# A minibinder interface on an ERCC4 domain-containing protein

The target is an ERCC4 domain-containing protein from Macrostomum lignano, possibly represented here by a single domain. Its binding site combines a short strand, neighbouring helices and several loops.

Target sequence: MIDGIELSGFHLIEEANPPGQEKRKLAFTVLEQSAYFSRVEFNMLEQKKEDSDRHKCTLSLGDYTIAVTRNSRPDAKNAAAEQMLQDVQAKYPLVLVTRTDEVWRSNPDQFLALAEQPVNFDRPPPCDRPMFVSARSAAGHLGLPASADLATVFDRFLAAYAGHAAVASPLVFCGLQRPERLLLYRAAMELR

The starting minibinder, of 86 residues: MESSIIVEINGRIIVALGEDLSDEEVRYIKEKQRERNVFVIIFVNNEEQLERVLEKLGGNRAIIIVPDDKEEMEEIKKEIKEREKR

Structure prediction before any mutation:
């Protein structure tokens, strides 16, 4: 199924457990972390069939898509993730990394590239890693065009971040010019 | 060298980083986040400091901003002090 699909630049990555600790990583977390590291789009669509207890989870990793239906939302999500991880592992071997070998730390140019990826507060990066954000990705998260008023973008984006208590990741804004940073400074200092 | 500015304004902790954050300063920030659920805003001087700050704070909620140069950072410090006075 994945045999005919190329995931350009994809690396299947998992952070190794500290010595003496075994912690089972969820397949969804491994996929999400790997996609984030590799700059490959990873999306989930959850659907409930009308008049039934059936829940469908569709996962997309780049051009590779699978769908699984189960009798609960968590079961459908976990089953889809396990299936996708198994399929991906057949083509992309799992690489364990230590925390000191984290991709963003070992590849400094990656800050700007990461900031161009979509931001989704409902799917924060695994392991509470920083969320890199540009003006474009902040506007995109709000469903606003790239031409949107940046003062409005920053006010609404930071308000959304502040209101989403489940997100533990710090925000790191990248690629801003001086006038854009001034707008961000004021939005941040005046945030309620 | 230069010490950090750490102030609490309107339920936020605002940091203009000097040379580095001490272990005591990190502990203070984390305690305030936990105790009061305060939002933290950190201005760092460069990407090297960014990496050290992220390592020390881990997964704590924060807005981290990197000004271009020393002059911009000094303007930020001045604005922080002005806002502290209200």
């Amino acid at each position: 199924m994945i045999d005919g699909i190329e995931l350009s630049g994809f690396h299947l990555i998992e952070e190794a457990n500290p010595p003496g600790q075994e912690k089972r990583k969820l397949a969804f977390t491994v996929l999400e972390q790997s996609a984030y590291f590799s700059r490959v789009e990873f999306n989930m669509l959850e659907q409930k069939k009308e008049d039934s207890d059936r829940h469908k989870c569709t996962l997309s990793l780049g051009d590779y898509t699978i769908a699984v239906t189960r009798n609960s939302r968590p079961d459908a999500k976990n089953a889809a993730a396990e299936q996708m991880l198994q399929d991906v592992q057949a083509k992309y071997p799992l690489v364990l990394v230590t925390r000191t070998d984290e991709v963003w730390r070992s590849n400094p140019d990656q800050f700007l590239a990461l900031a161009e990826q979509p931001v989704n507060f409902d799917r924060p990066p695994p392991c509470d890693r920083p969320m890199f954000v540009s003006a474009r990705s902040a506007a995109g998260h709000l469903g606003l065009p790239a031409s949107a008023d940046l003062a409005t973008v920053f006010d609404r984006f930071l308000a959304a971040y502040a209101g989403h208590a489940a997100v533990a990741s710090p925000l790191v804004f990248c690629g801003l010019q001086r006038p854009e940073r001034l707008l961000l400074y004021r939005a941040a200092m005046e945030l309620r | 060298m230069e010490s950090s500015i750490i102030v609490e304004i309107n339920g936020r902790i605002i940091v203009a980083l000097g040379e580095d954050l001490s272990d005591e300063e990190v502990r203070y920030i984390k305690e305030k986040q936990r105790e009061r659920n305060v939002f933290v805003i950190i201005f760092v001087n460069n990407e090297e400091q960014l990496e050290r700050v992220l390592e020390k704070l881990g997964g704590n909620r924060a807005i981290i901003i990197v000004p271009d140069d020393k002059e911009e950072m000094e303007e930020i410090k001045k604005e922080i002090k002005e806002r502290e006075k209200r």

The binder's fourth strand pairs with target L171, its sheet lies against target Y161, Y185, A188 and M189, and its second and third helices flank these contacts. All structures and outcomes are computed rather than measured, with each effect inferred by comparing how favourably the predicted interfaces are rated. Every trial edits the best binder so far, called the incumbent.

## The sheet and its flanking helices

Trial 1 combines I41K, E55R, A62I and V66P, and the variant is a poorer predicted binder. It cannot be placed reliably on the target. Binder I41 originally rests on target A188, so burying a lysine there may be costly, but the four effects cannot be separated.

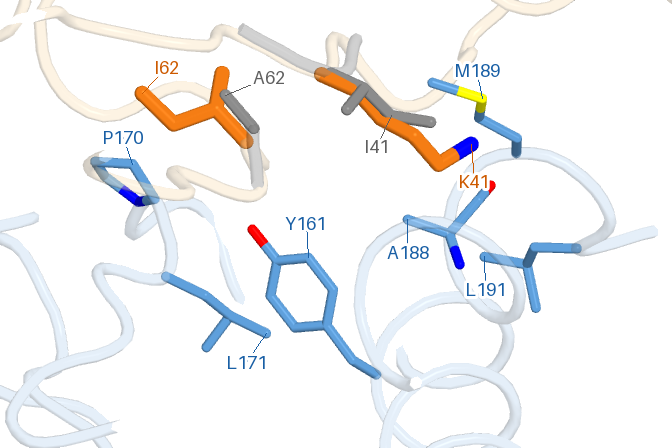
A62I and I41K, overlaid on the earlier pose near target Y161, L171 and A188, with old side chains gray, new ones orange and target residues blue. Throughout, dashed lines are the polar contacts of just the one model drawn; some don't hold up in repeat predictions, and the text doesn't count them.

With F39V, I41Y, L54F and E72D in trial 2, predicted affinity decreases sharply, and again no dependable pose emerges. The edits resize three hydrophobic contact residues and shorten the binder glutamate that forms a salt bridge with target R181. Any of these could spoil the fit.

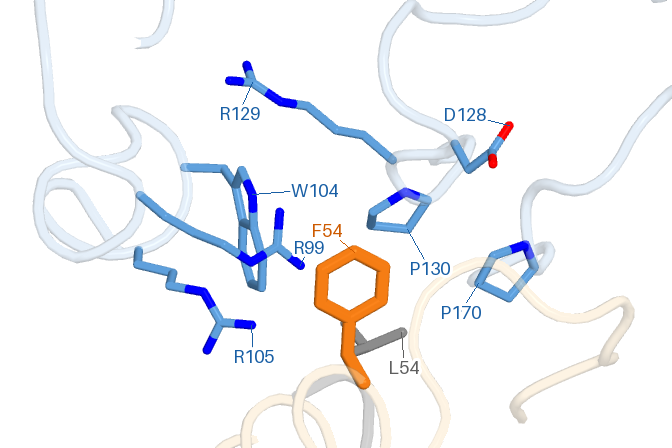
L54F, overlaid on the earlier pose near target W104, P130 and P170.

Trial 3, R12K, leaves predicted binding about the same. On the binder's second strand, lysine keeps arginine's hydrogen bond to the backbone of target L191 and adds one to that of M189. Either long, basic side chain seems adequate, and the starting design remains the incumbent.

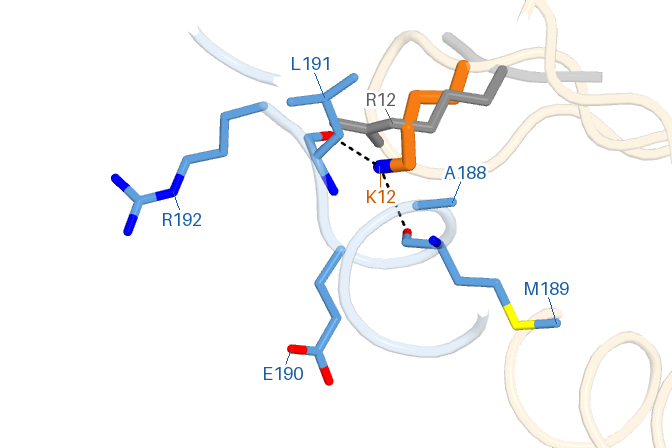
R12K beside target M189 and L191.

In trial 4, I76F and E79D are predicted to strengthen binding greatly. Both lie on the binder's third helix. Where isoleucine touched only target Y185, phenylalanine also reaches R181 and L182, while binder position 79 trades contact with target M189 for a hydrogen bond to Y185. Binder I9 and I80 join the interface, although a few other contacts lapse. Fuller packing around the target tyrosine plausibly explains the gain, and both edits are carried forward without either being isolated.

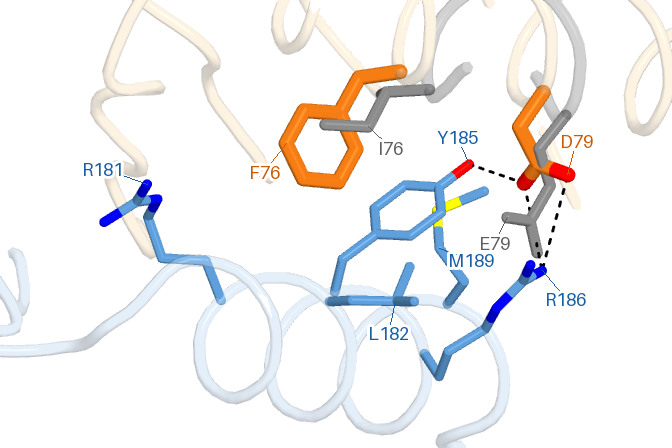
I76F and E79D against target R181, L182, Y185 and M189.

## The pairing strand and its surroundings

L54A with A62R, in trial 5, underperforms severely in silico, leaving the binding mode uncertain. Alanine removes most of a second-helix side chain that lay against target P130 and P170, and arginine brings bulk and charge to the strand pairing. Either change might be responsible.

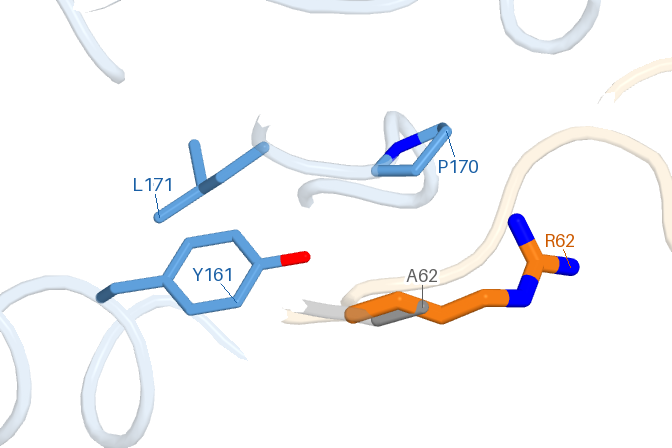
A62R, overlaid on the earlier pose beside target Y161, P170 and L171.

Trial 6 makes A62F alone, which is predicted to weaken binding. The backbone hydrogen bonds to target Y161 and L171 persist, and the ring gains contact with P170. However, binder R61 loses its bond to the target Y161 backbone, binder L50 leaves target V172, and a salt bridge from binder E51 to target R105 disappears. The larger residue apparently fits at the expense of other contacts.

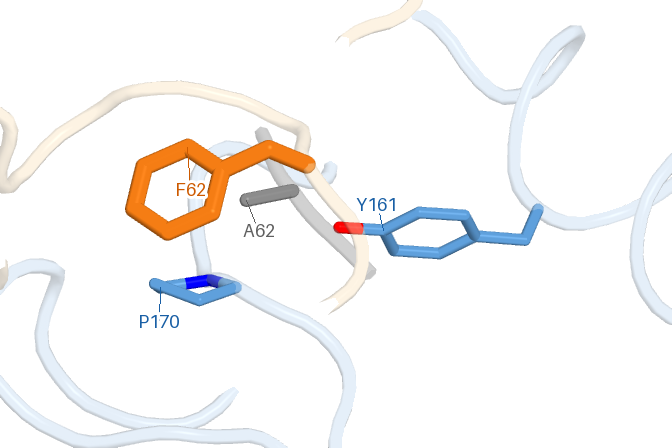
A62F near target Y161 and P170.

Trial 7 introduces N10T, E47K, I63A and F76V, giving a much poorer predicted binder with no trustworthy placement. Binder I63 had contacted target L158 and F173, and binder F76 the helix bearing target Y185, so shrinking both probably strips away useful packing. The new lysine may also be repelled by target R105.

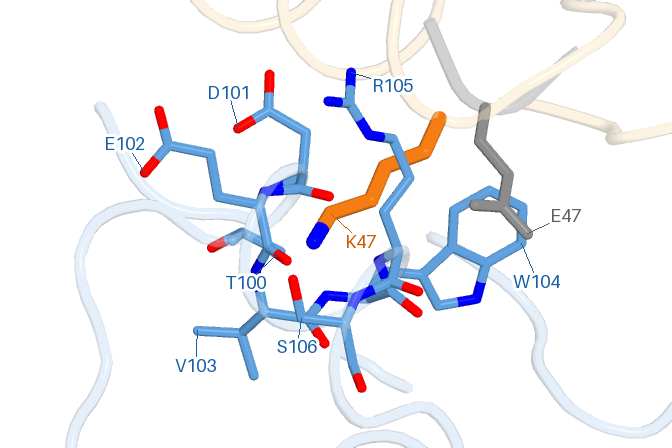
E47K, overlaid on the earlier pose near target W104 and R105.

The V66Q variant of trial 8 is predicted to bind more tightly and becomes the incumbent. In the loop after the binder's fourth strand, valine and glutamine alike only graze target R181, so the contacts do not explain the gain.

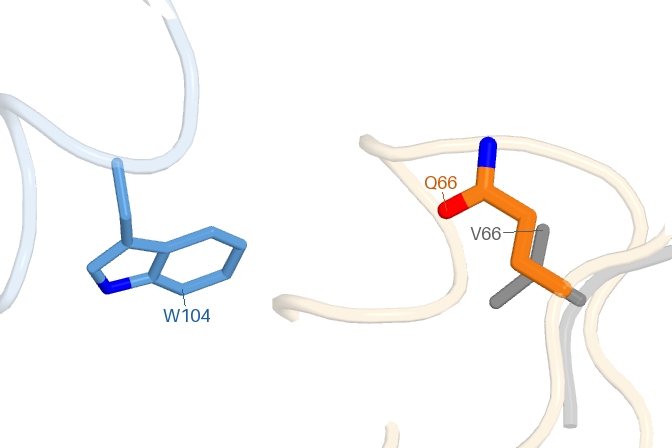
V66Q with target W104.

Predicted affinity falls steeply in trial 9, which makes L50W, L54W, Q66Y and D69I. The binder's two leucines had fitted against target W104, P130, P170 and V172, whereas the variant has no well-defined pose. Two tryptophans may overfill this patch, though the loop edits could also contribute.

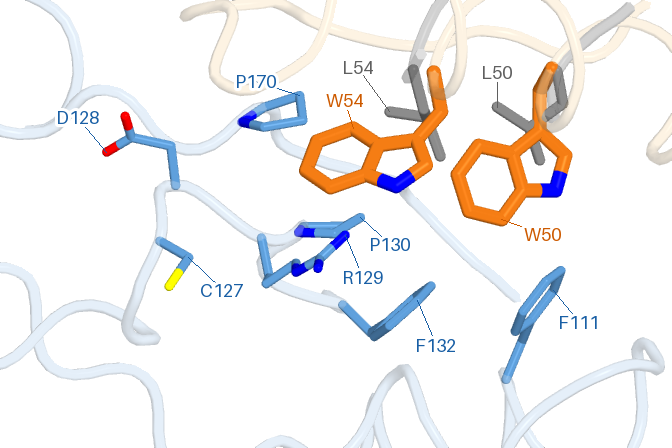
L54W and L50W near target F111, P130 and P170.

Trial 10 combines F39M, L50F, R61K and F76E and underperforms by a wide margin in silico. Its contacts cannot be assigned with confidence. Binder R61 had bonded to the backbone of target Y161, A162, H164 and V167, a network lysine is unlikely to reproduce, and F76E replaces a packed ring with a charge.

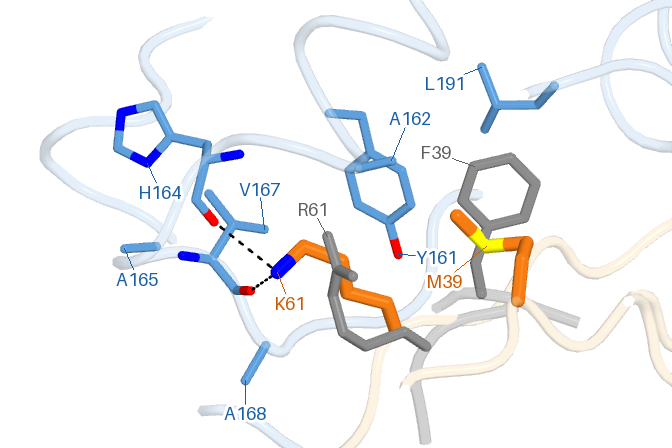
R61K and F39M near target Y161, A162, V167 and L191.

Q66P, the sole edit of trial 11, is predicted to weaken binding greatly. Proline merely brushes target F173 and R181, and some contacts are even gained elsewhere, so the interface offers no clear explanation. Its constrained backbone and missing amide hydrogen may suit this binder loop poorly.

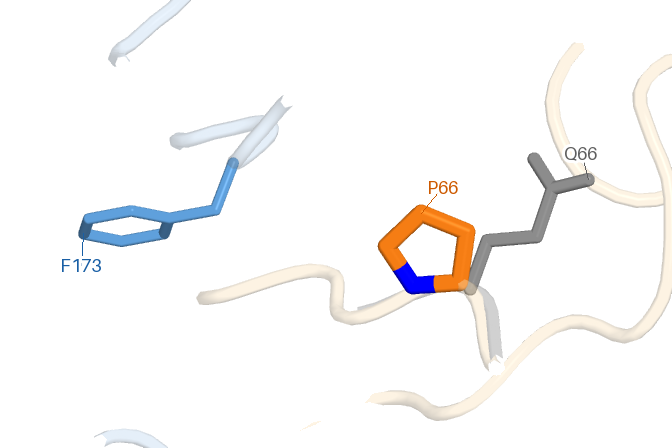
Q66P near target F173, with the old binder overlaid on the new pose.

## The rim of the interface

Trial 12 makes E47F, R61Q, D68S and R83E, and the result outperforms the incumbent in silico. Binder F47 settles against target N107 and F111, where glutamate had made little contact. Binder Q61 retains bonds to the backbone of target Y161, H164 and V167, and binder S68 replaces a salt bridge to target R181 with a hydrogen bond. R83E removes a positive charge near target R186 but gives up contacts with M189 and E190. Elsewhere, binder I41 and I64 gain packing while L50 and I63 lose some. All four edits are kept, their individual contributions unknown.

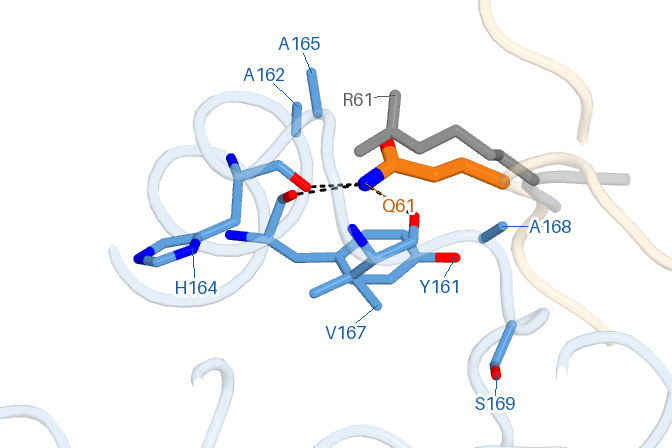
R61Q beside target Y161, H164 and V167.

## The third strand

I41Y, in trial 13, yields a far poorer predicted binder. Isoleucine had nestled among target Y185, A188 and M189, but tyrosine keeps only A188, adding a hydrogen bond to its backbone. That bond apparently cannot repay the loss of compact hydrophobic packing.

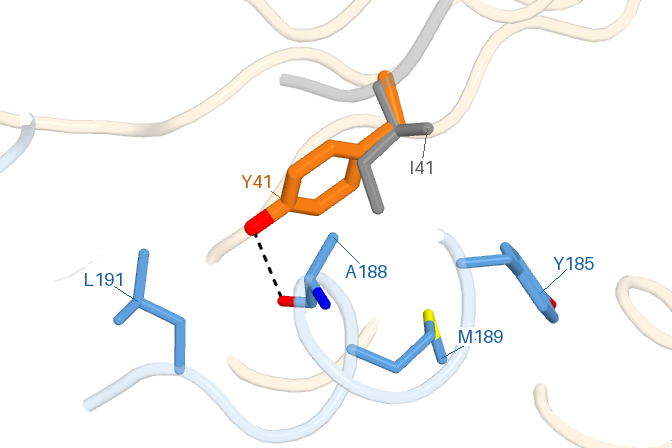
I41Y among target Y185, A188 and M189.

After F43L in trial 14, predicted affinity is essentially unchanged. Leucine loses the ring's contact with target Y185, and binder F76 leaves target R181, while binder F47 picks up target P108. The ring at binder position 43 thus seems dispensable, but the edit is not adopted.

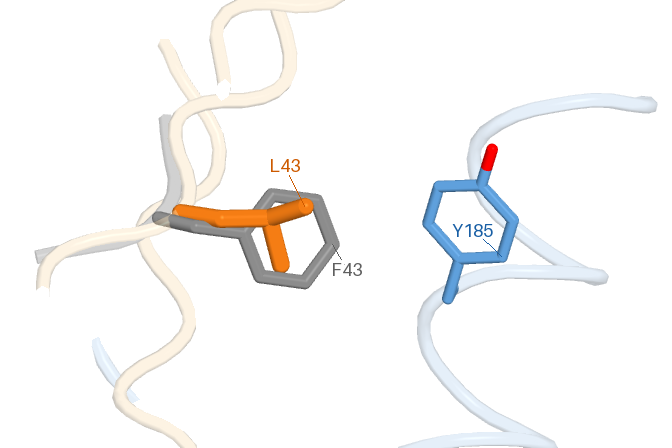
F43L beside target Y185.

## The loop before the pairing strand

Trial 15 pairs G58T with Q61V, and the variant is predicted to bind much more weakly, with no reliable pose. Valine cannot supply glutamine's side-chain hydrogen bonds to the target backbone, and replacing glycine may restrict the binder loop.

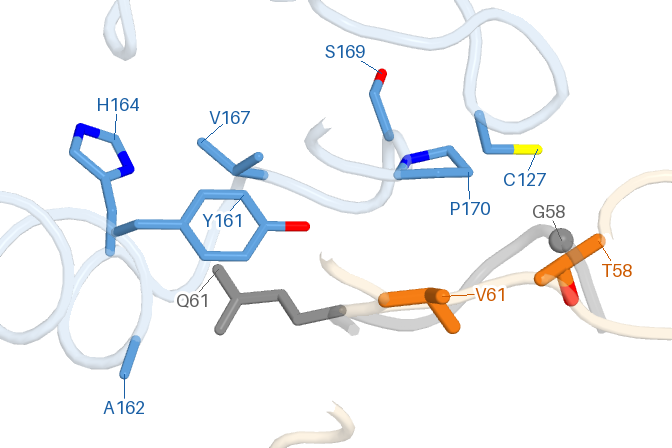
Q61V and G58T near target C127, Y161, H164 and V167.

In trial 16, I41M, G59Y, Q61I and A62V cause a large decrease in predicted affinity, and the complex is again poorly defined. Binder G59 had made backbone bonds with target C127 and A168, a close approach that tyrosine might obstruct. Binder position 61 also loses its polar group, although no single cause can be assigned.

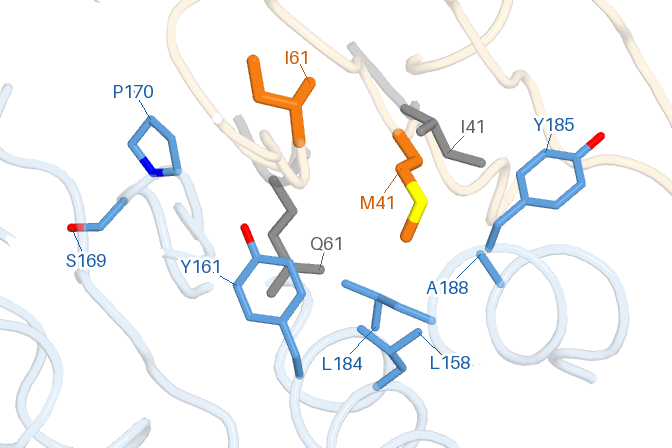
Q61I and I41M near target Y161, Y185 and A188.

Trial 17 makes only Q61N, which is predicted to weaken binding drastically. The variant has no convincing placement, although asparagine retains the amide and is just one methylene shorter. This suggests that reach matters as well as polarity in bonding to target Y161, H164 and V167.

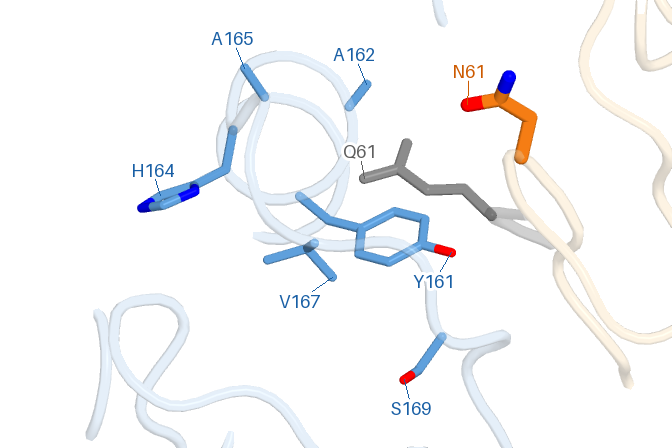
Q61N beside target Y161, H164 and V167.

## The interface as a whole

The best design is that of trial 12, carrying E47F, R61Q, V66Q, D68S, I76F, E79D and R83E. It is a far better predicted binder than the start, and its interface is modelled with confidence.

Final sequence: MESSIIVEINGRIIVALGEDLSDEEVRYIKEKQRERNVFVIIFVNNFEQLERVLEKLGGNQAIIIQPSDKEEMEEFKKDIKEEEKR

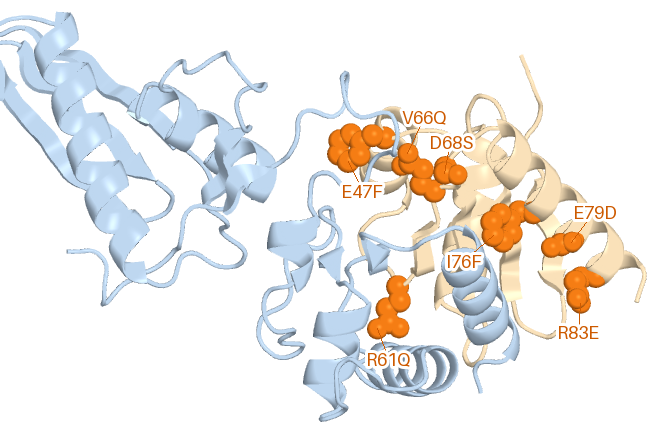
The whole final complex, with the target pale blue, the binder pale orange and side chains that differ from the start as orange spheres.

The predictions favour a binder that pairs its backbone with target L171 through positions 62 and 64, with a small alanine at 62. Just before this strand, binder position 61 appears to need a long hydrogen-bond donor, glutamine or arginine, to reach the target backbone. Compact hydrophobic residues at binder positions 41, 63 and 65 cover the helical surface around target L184, Y185 and A188.

On the flanks, the favoured binder has F76 against target L182 and Y185 and F47 against target F111, although both arrive alongside other edits. It retains L54 against target P130 and P170, and acidic E72 and E75 opposite target R181 and R178. Glutamine is preferred at binder position 66 for unclear reasons, while positions 12 and 43 tolerate conservative changes.

The clearest things to avoid in the binder, according to the predictions, are tyrosine at 41, asparagine at 61, phenylalanine at 62 and proline at 66. The combined edits also caution, less directly, against nonpolar residues at 61, bulky rings at 50 and 54, and loss of hydrophobic volume at 63 or 76.